# Side-chain substitutions in a minibinder against a TonB C-terminal domain protein

A surface where helices lie beside strands poses a mixed chemical problem: a binder must cover nonpolar side chains while replacing the hydrogen bonds that polar groups made with water. Here that surface belonged to a TonB C-terminal domain-containing protein from Bacteroidota. Everything said about structures and binding derives from computation, not measurement.

Target sequence: MKYLKLILIFLCISSCDYFDKKKVYPEDIINEELKTFNWSEVDEYPNFSSCSSASTKIERKQCFQNTITKHITTYLNKKVVVVTETINDTILIKFLISETGAISIQQIQSDSLTKAQVPNINKLLENSLNDLPKILPAIKRGQEVKTEFKLPVVVKVN

Starting minibinder, 66 residues: PPKVGKLLEEETKKVTVEDEDGEKTLTLIIRVYESENGEYEVYHSILYDEDGNELLEMWWYAEFIN

Backbone model:
């Protein structure tokens, strides 16, 4: 019964690899989705205590966005940079807000000309987070969770 | 420049700098607009030299991906 023995070996190998690999193979993608939180999936967005009086979840989100944008842009708009060439760039900044409400910069994406003309751009952006009010972290199912957001910054210097 | 809606706020500040010709006073104008759809605020700044030439223009706004 060579044929039946080969079929049994094939079924065992296929069954083992099939179940194990299917359960494990998408793990990296699933882990990243579980670690990276979609703001639409939280019970509460990150916010400031000054925003708690807003009556809806969406209004609190907008209050947070406006408050943090105002804080950052007020700092940056007061800084003078001297450039030798006209620049026109959109700097994409990725922020992380931890489970404890700590904010940090994860990534800065900008054109090479912008980096050359504003070599201290990373330090300026890090310093723009100074003196932020305490951030209340996002809540999902009763737990504080980390979140991310992106801030596109257009820089035009003539 | 981005498309924006209503002007909400405007502030003018003087910025003092020193170059080889001595001390200069520059003018920084900071504006806040509604976004085109009214859902967020767009921050804008322009720096002018003493002769009124534009030296710097910056735009800032928040956009959440999720």
């Amino acid at each position: 019964m060579k044929y039946l023995k080969l079929i049994l070996i094939f079924l065992c190998i296929s069954s083992c690899d099939y179940f194990d690999k299917k359960k494990v193979y998408p793990e990296d993608i699933i882990n990243e989705e579980l670690k990276t939180f979609n703001w639409s999936e939280v019970d509460e967005y990150p916010n400031f205590s000054s925003c708690s009086s807003a009556s809806t979840k969406i209004e609190r989100k907008q209050c947070f966005q406006n408050t943090i944008t105002k804080h950052i842009t007020t700092y940056l708009n007061k800084k003078v940079v001297v450039v030798t060439e006209t620049i026109n760039d959109t700097i994409l900044i990725k922020f992380l807000i931890s489970e404890t409400g700590a904010i940090s910069i994860q990534q800065i994406q900008s054109d090479s000309l912008t980096k050359a003309q504003v070599p201290n751009i990373n330090k300026l952006l890090e310093n723009s987070l100074n003196d932020l009010p305490k951030i209340l972290p996002a809540i999902k199912r009763g737990q504080e969770v980390k979140t991310e957001f992106k801030l596109p910054v257009v820089v035009k210097v003539n | 420049p981005p498309k924006v809606g209503k002007l909400l706020e405007e502030e003018t500040k003087k910025v003092t700098v020193e170059d080889e010709d001595g001390e200069k006073t520059l003018t920084l104008i900071i504006r806040v607009y509604e976004s085109e759809n009214g859902e967020y605020e767009v921050y804008h700044s322009i720096l002018y030299d003493e002769d009124g030439n534009e030296l710097l223009e910056m735009w800032w706004y928040a956009e959440f991906i999720n």

Each variant was built on the running best and compared with it. Substitutions always refer to the binder, and target residues are identified as such.

## The fourth strand and its neighbours

The first variant put leucine in place of Ile30 on the binder's second strand, with valine in place of Met58 and isoleucine in place of Trp60 on its fourth. The starting design had no reliable placement from which to read contacts. Predicted binding became far stronger, and this became the running best. Ile60 rested against target Thr73, Leu151 and Val153, while Val58 grazed target Val153 and Val154, and Leu30 grazed target Asn77. Isoleucine may fit between helix and strand better than a bulky indole, but no substitution was tested alone here.

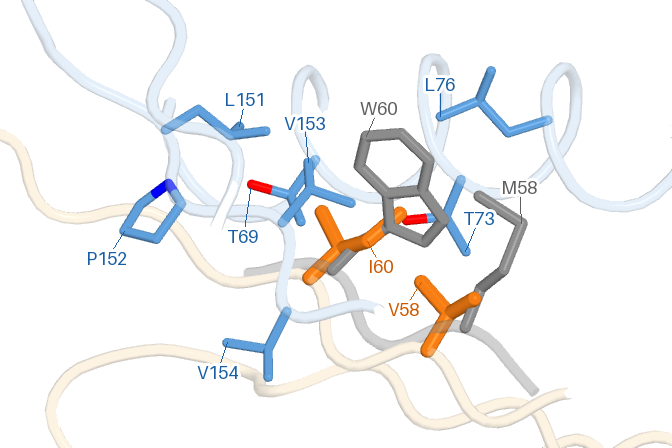
Isoleucine in place of Trp60 and valine in place of Met58 near target Thr73, Leu151 and Val153, with old side chains gray, new ones orange and target residues blue. Dashes in these pictures mark polar contacts in a single prediction; a bond that most other predictions lack is treated as absent in the text.

Lysine was then tried in place of Phe64, whose ring lay against the target's Trp39, Phe64, Gln65 and Phe149. The result was much weaker predicted binding. The binder shifted and the lysine found no lasting partner, probably because a charged, flexible chain suits this aromatic cluster poorly.

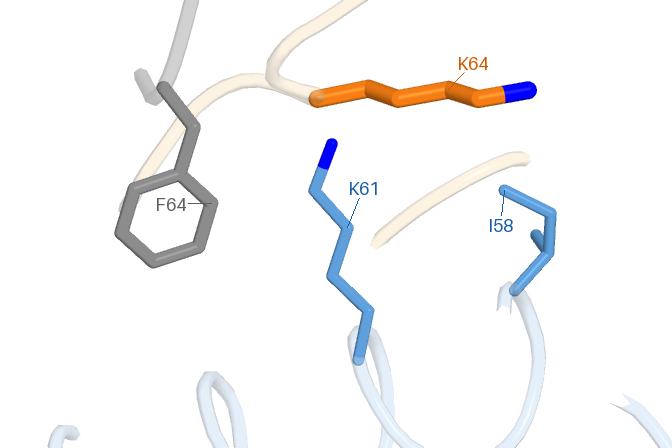
Lysine in place of Phe64 near target Ile58 and Lys61, with the old binder overlaid on the new pose.

Aspartate in place of Val58 changed a residue that only skimmed target Val153 and Val154. Predicted binding weakened sharply, leaving no trustworthy pose. Even a lightly used position may exclude charge, since a carboxylate beside valines would lose water without gaining a partner.

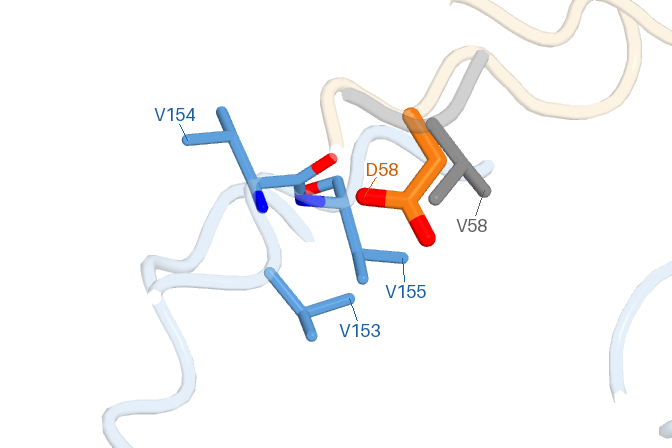
Aspartate in place of Val58, overlaid on the earlier pose beside target Val153, Val154 and Val155.

The next variant carried tyrosine in place of Trp59, which packed against target Val154 and formed a backbone hydrogen bond with it. Predicted binding was stronger, and Tyr59 joined the running best. Both interactions persisted, and the backbone of binder Ala62 gained a hydrogen bond to target Gln65. The smaller ring may have let the strand settle more closely.

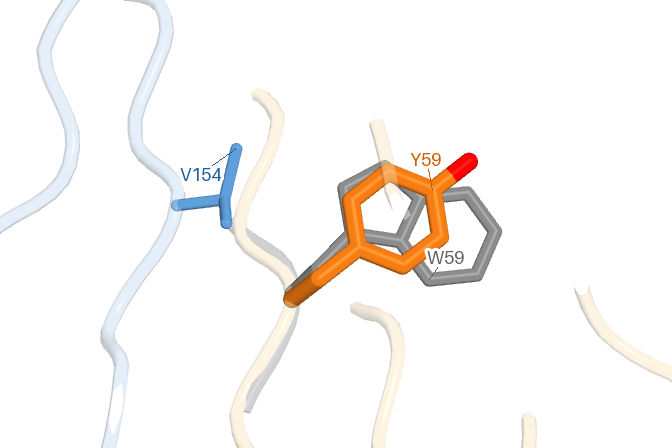
Tyrosine in place of Trp59 beside target Val154.

Valine in place of Leu55, arginine in place of Glu57 and leucine in place of Phe64 came together. The first two old residues paired through their backbones with target Asn158 and Lys156, respectively, while the third occupied the aromatic cluster, also touching target Lys61. This variant was predicted to bind far more weakly and could not be placed with confidence. Losing the ring again is a plausible cause, although arginine near target Lys156 could also have hurt.

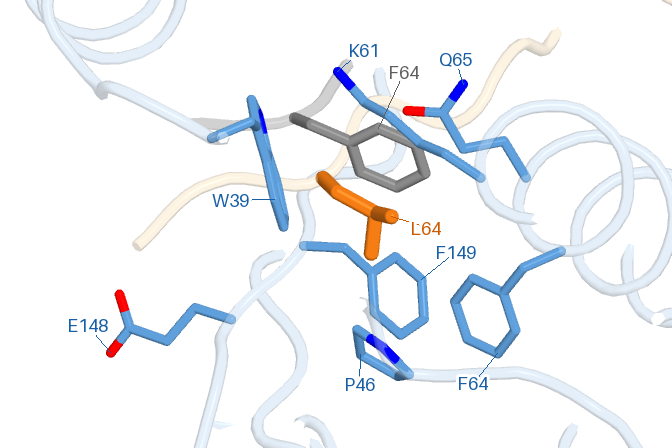
Leucine in place of Phe64, with target Trp39, Phe64 and Phe149 among the surrounding residues.

## Loops and the helix-facing strands

Another variant combined isoleucine in place of Leu30, lysine in place of Glu39 and glutamate in place of Ile65. Leu30 had brushed target Asn77, and the Glu39 backbone had hydrogen-bonded to target Gln62. Ile65 had paired with the backbone of target Trp39 and leaned on target Glu148 and Lys150. A large weakening of predicted binding followed. Ile30 lost steady contact, and both loop residues gave up their hydrogen bonds for glancing contacts. Glutamate might have been repelled by target Glu148, but the three effects could not be separated.

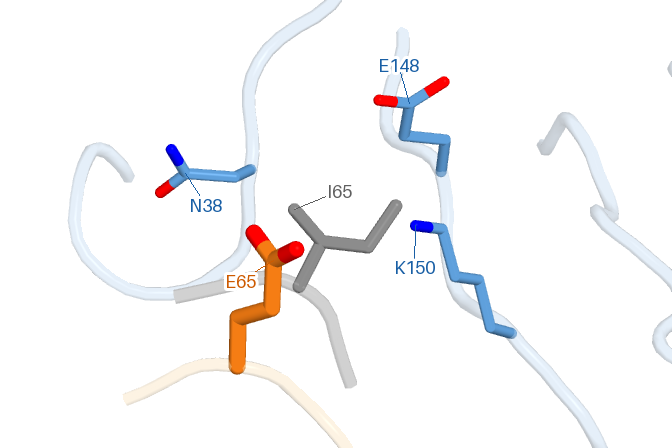
Glutamate in place of Ile65 with target Asn38, Glu148 and Lys150.

On the third strand, valine in place of Ser45 altered a residue hydrogen-bonded to target Asn77. Predicted binding was far weaker, and no dependable pose emerged. Valine lacks the hydroxyl and adds bulk, so this spot probably needs a small polar partner for the amide.

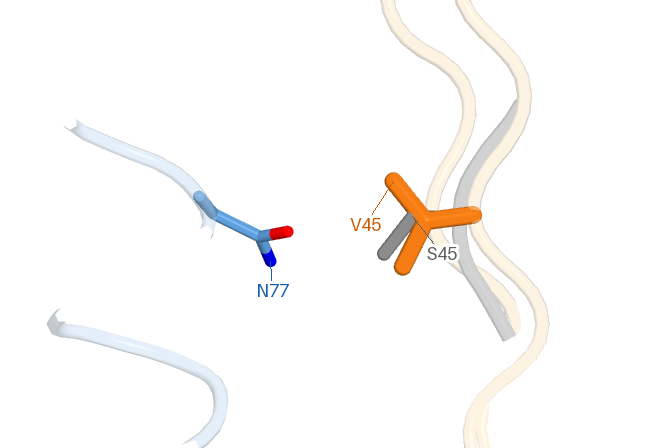
Valine in place of Ser45, overlaid on the earlier pose beside target Asn77.

Tyrosine in place of Glu57, glutamine in place of Ile60 and threonine in place of Ile65 were tested jointly. The old residues supplied, respectively, backbone pairing with target Lys156, packing on target Thr73, Leu151 and Val153, and the loop contacts with target Trp39, Glu148 and Lys150. The model predicted much weaker binding, with no convincing placement. Burying a glutamine amide among largely nonpolar groups is one possible explanation, though it was not isolated.

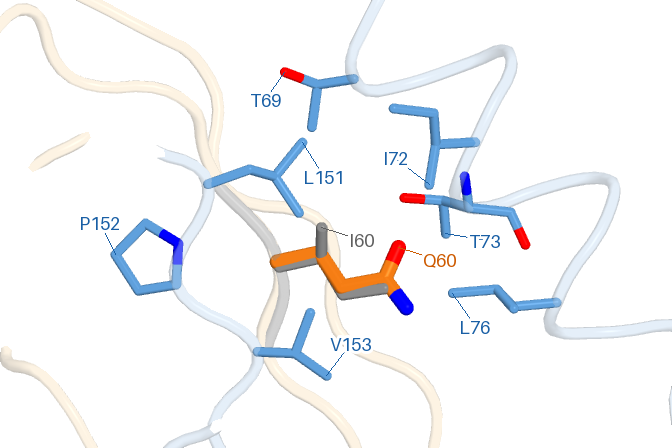
Glutamine in place of Ile60, overlaid on the earlier pose near target Thr73, Leu151 and Val153.

Valine in place of Leu28 shortened a second-strand residue that just reached target Asn77. Predicted binding was essentially unchanged, and Leu28 stayed. Valine made no persistent contact, suggesting that the original touch contributed little.

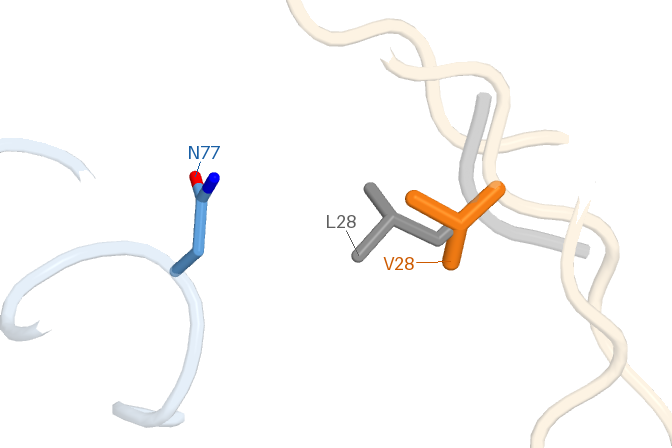
Valine in place of Leu28 near target Asn77.

Proline in place of Ile65 revisited the loop residue that met target Trp39, Glu148 and Lys150. It left predicted binding about level and was not adopted. Proline, which has no backbone NH, lost the hydrogen bond and packed only against target Trp39. The isoleucine's particular contacts therefore seemed replaceable.

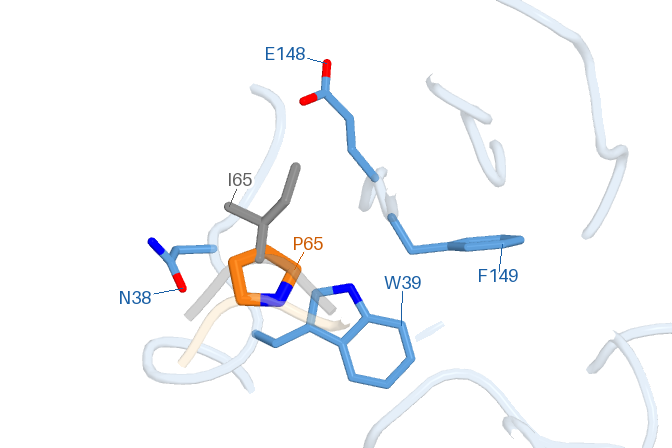
Proline in place of Ile65 near target Trp39, Glu148 and Phe149, with the old binder overlaid on the new pose.

## Packing along the target's strand and helix

One variant introduced phenylalanine in place of Leu30, phenylalanine in place of Tyr61 and valine in place of Ala62. Leu30 had grazed target Asn77, Tyr61 had packed and backbone-paired with target Pro152, and the Ala62 backbone had bonded to target Gln65. Predicted binding fell to a far weaker level. Yet positions 61 and 62 kept their interactions, Val62 added packing on target Gln65 and Phe149, and Phe30 reached target Thr73. These contacts did not explain the loss, although crowding is conceivable.

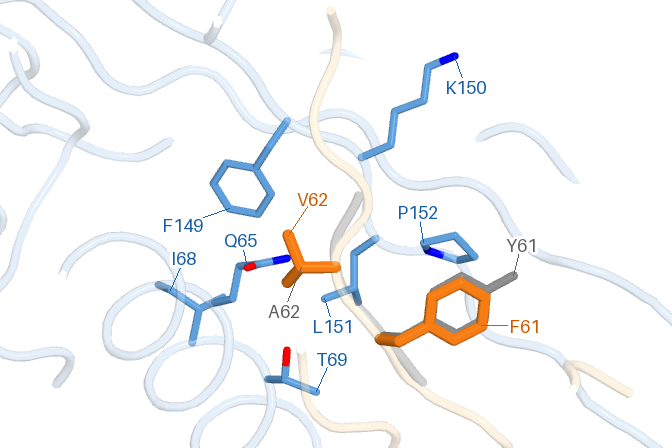
Valine in place of Ala62 and phenylalanine in place of Tyr61 near target Gln65, Phe149 and Pro152.

Isoleucine in place of Tyr59 exchanged the ring lying on target Val154 for a branched chain. Binding was predicted to be weaker. The backbone bond survived, but the packing did not, and binder Tyr40 and Glu63 also lost contacts. A broad ring apparently covered the target valine better.

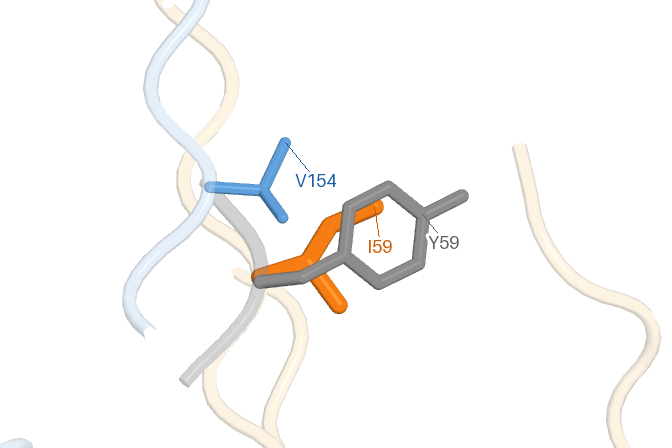
Isoleucine in place of Tyr59 beside target Val154.

Phenylalanine in place of Tyr43 removed the hydroxyl from a third-strand ring resting on the target's helical Thr69, Lys70 and Thr73. No appreciable change in predicted binding resulted, so tyrosine was retained. All three contacts remained, implying that the ring did the work.

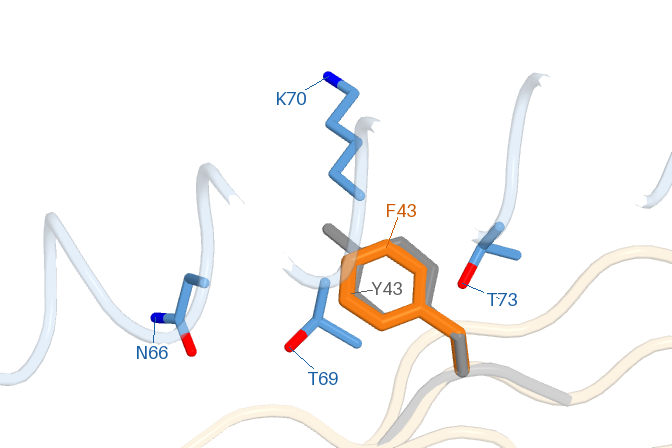
Phenylalanine in place of Tyr43 near target Thr69, Lys70 and Thr73.

Leucine in place of Tyr59 offered a differently branched alternative to the ring on target Val154. This too gave weaker predicted binding. Leucine kept the backbone bond but lost the packing, while other contacts were both gained and lost. Together with the isoleucine result, this suggested that hydrophobicity alone was insufficient here.

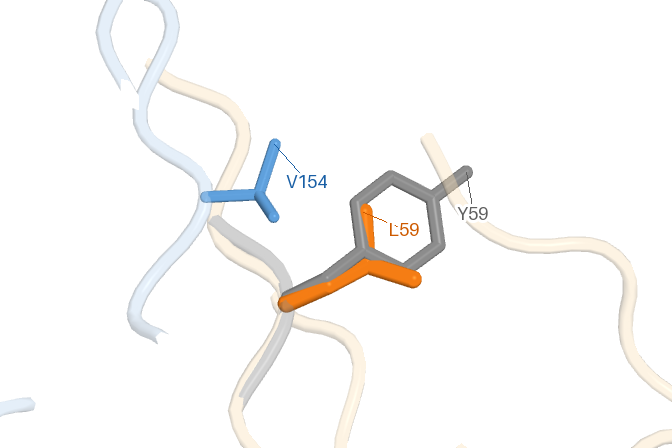
Leucine in place of Tyr59 beside target Val154.

Methionine in place of Val58 restored the starting residue where valine only skirted target Val153, Val154 and Val155. Predicted binding grew stronger, making this the running best. Methionine packed against target Leu76, Val153 and Val155, and binder Pro2, Leu28 and Ile60 gained packing, although binder Tyr61, Glu63 and Phe64 each lost an interaction. The longer chain probably filled space between helix and strand that valine could not reach. In hindsight, the first variant may have improved despite its valine.

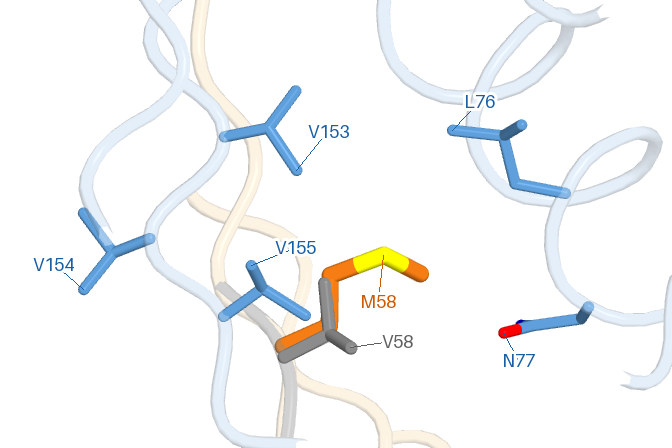
Methionine in place of Val58 near target Leu76, Val153 and Val155.

## The two ends of the fourth strand

Aspartate in place of Asn66 changed the binder's terminal residue, which had no regular target contact. Predicted binding stayed much the same, and asparagine was kept. The aspartate merely brushed target Asn38 and Ser40, presumably leaving its charge in water.

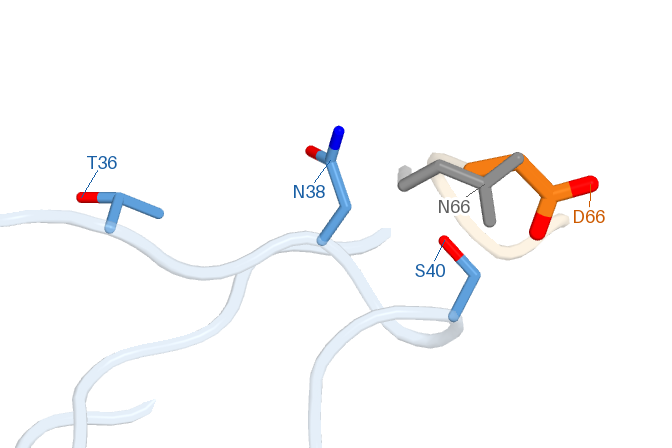
Aspartate in place of Asn66 near target Thr36, Asn38 and Ser40.

A further variant had methionine in place of Leu30, histidine in place of Glu54 and aspartate in place of Glu57. Leu30 had lightly touched target Thr73 and Asn77, while the backbones of Glu54 and Glu57 had bonded to target Asn158 and Lys156, respectively. Predicted binding was comparable, and the running best stood. Met30 still grazed target Asn77, both backbone bonds remained, and His54 added a hydrogen bond to target Asn158. Reliance on backbone contacts may explain the tolerance.

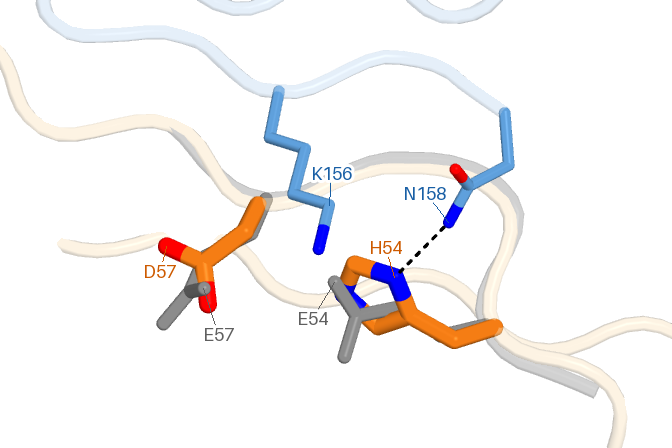
Aspartate in place of Glu57 and histidine in place of Glu54 beside target Lys156 and Asn158.

## What the site favors

The best design overall carried leucine in place of Ile30, tyrosine in place of Trp59 and isoleucine in place of Trp60, with Met58 restored. Its interface was modelled confidently, and its predicted binding was far stronger than at the start.

Final sequence: PPKVGKLLEEETKKVTVEDEDGEKTLTLILRVYESENGEYEVYHSILYDEDGNELLEMYIYAEFIN

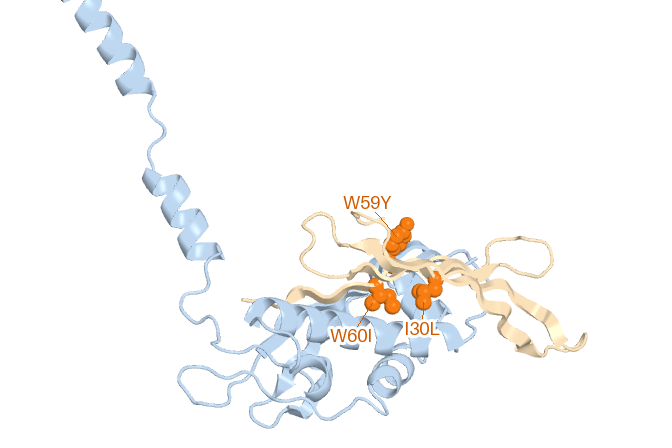
The final complex, with the target pale blue, the binder pale orange and side chains that differ from the start as orange spheres.

The predictions favored a binder strand paired with the target's backbone at Lys150, Val154, Lys156 and Asn158, with nonpolar side chains reaching toward the neighbouring helix. On the binder, they favored long, flexible methionine at 58, tyrosine at 59 over target Val154, and phenylalanine at 64 against the target's Phe64 and Phe149. Isoleucine at 60 fitted against target Leu151 and Val153, although it was never varied alone. Along the target's helix, small polar Ser45 of the binder suited target Asn77, and either ring tested at binder position 43 served.

Binder positions 28, 65 and 66 tolerated the single substitutions tried. The predictions argued against aspartate at 58, lysine at 64, aliphatic residues at 59 and valine at 45, and, less directly, against a polar residue at 60 or extra bulk around 30 and 62.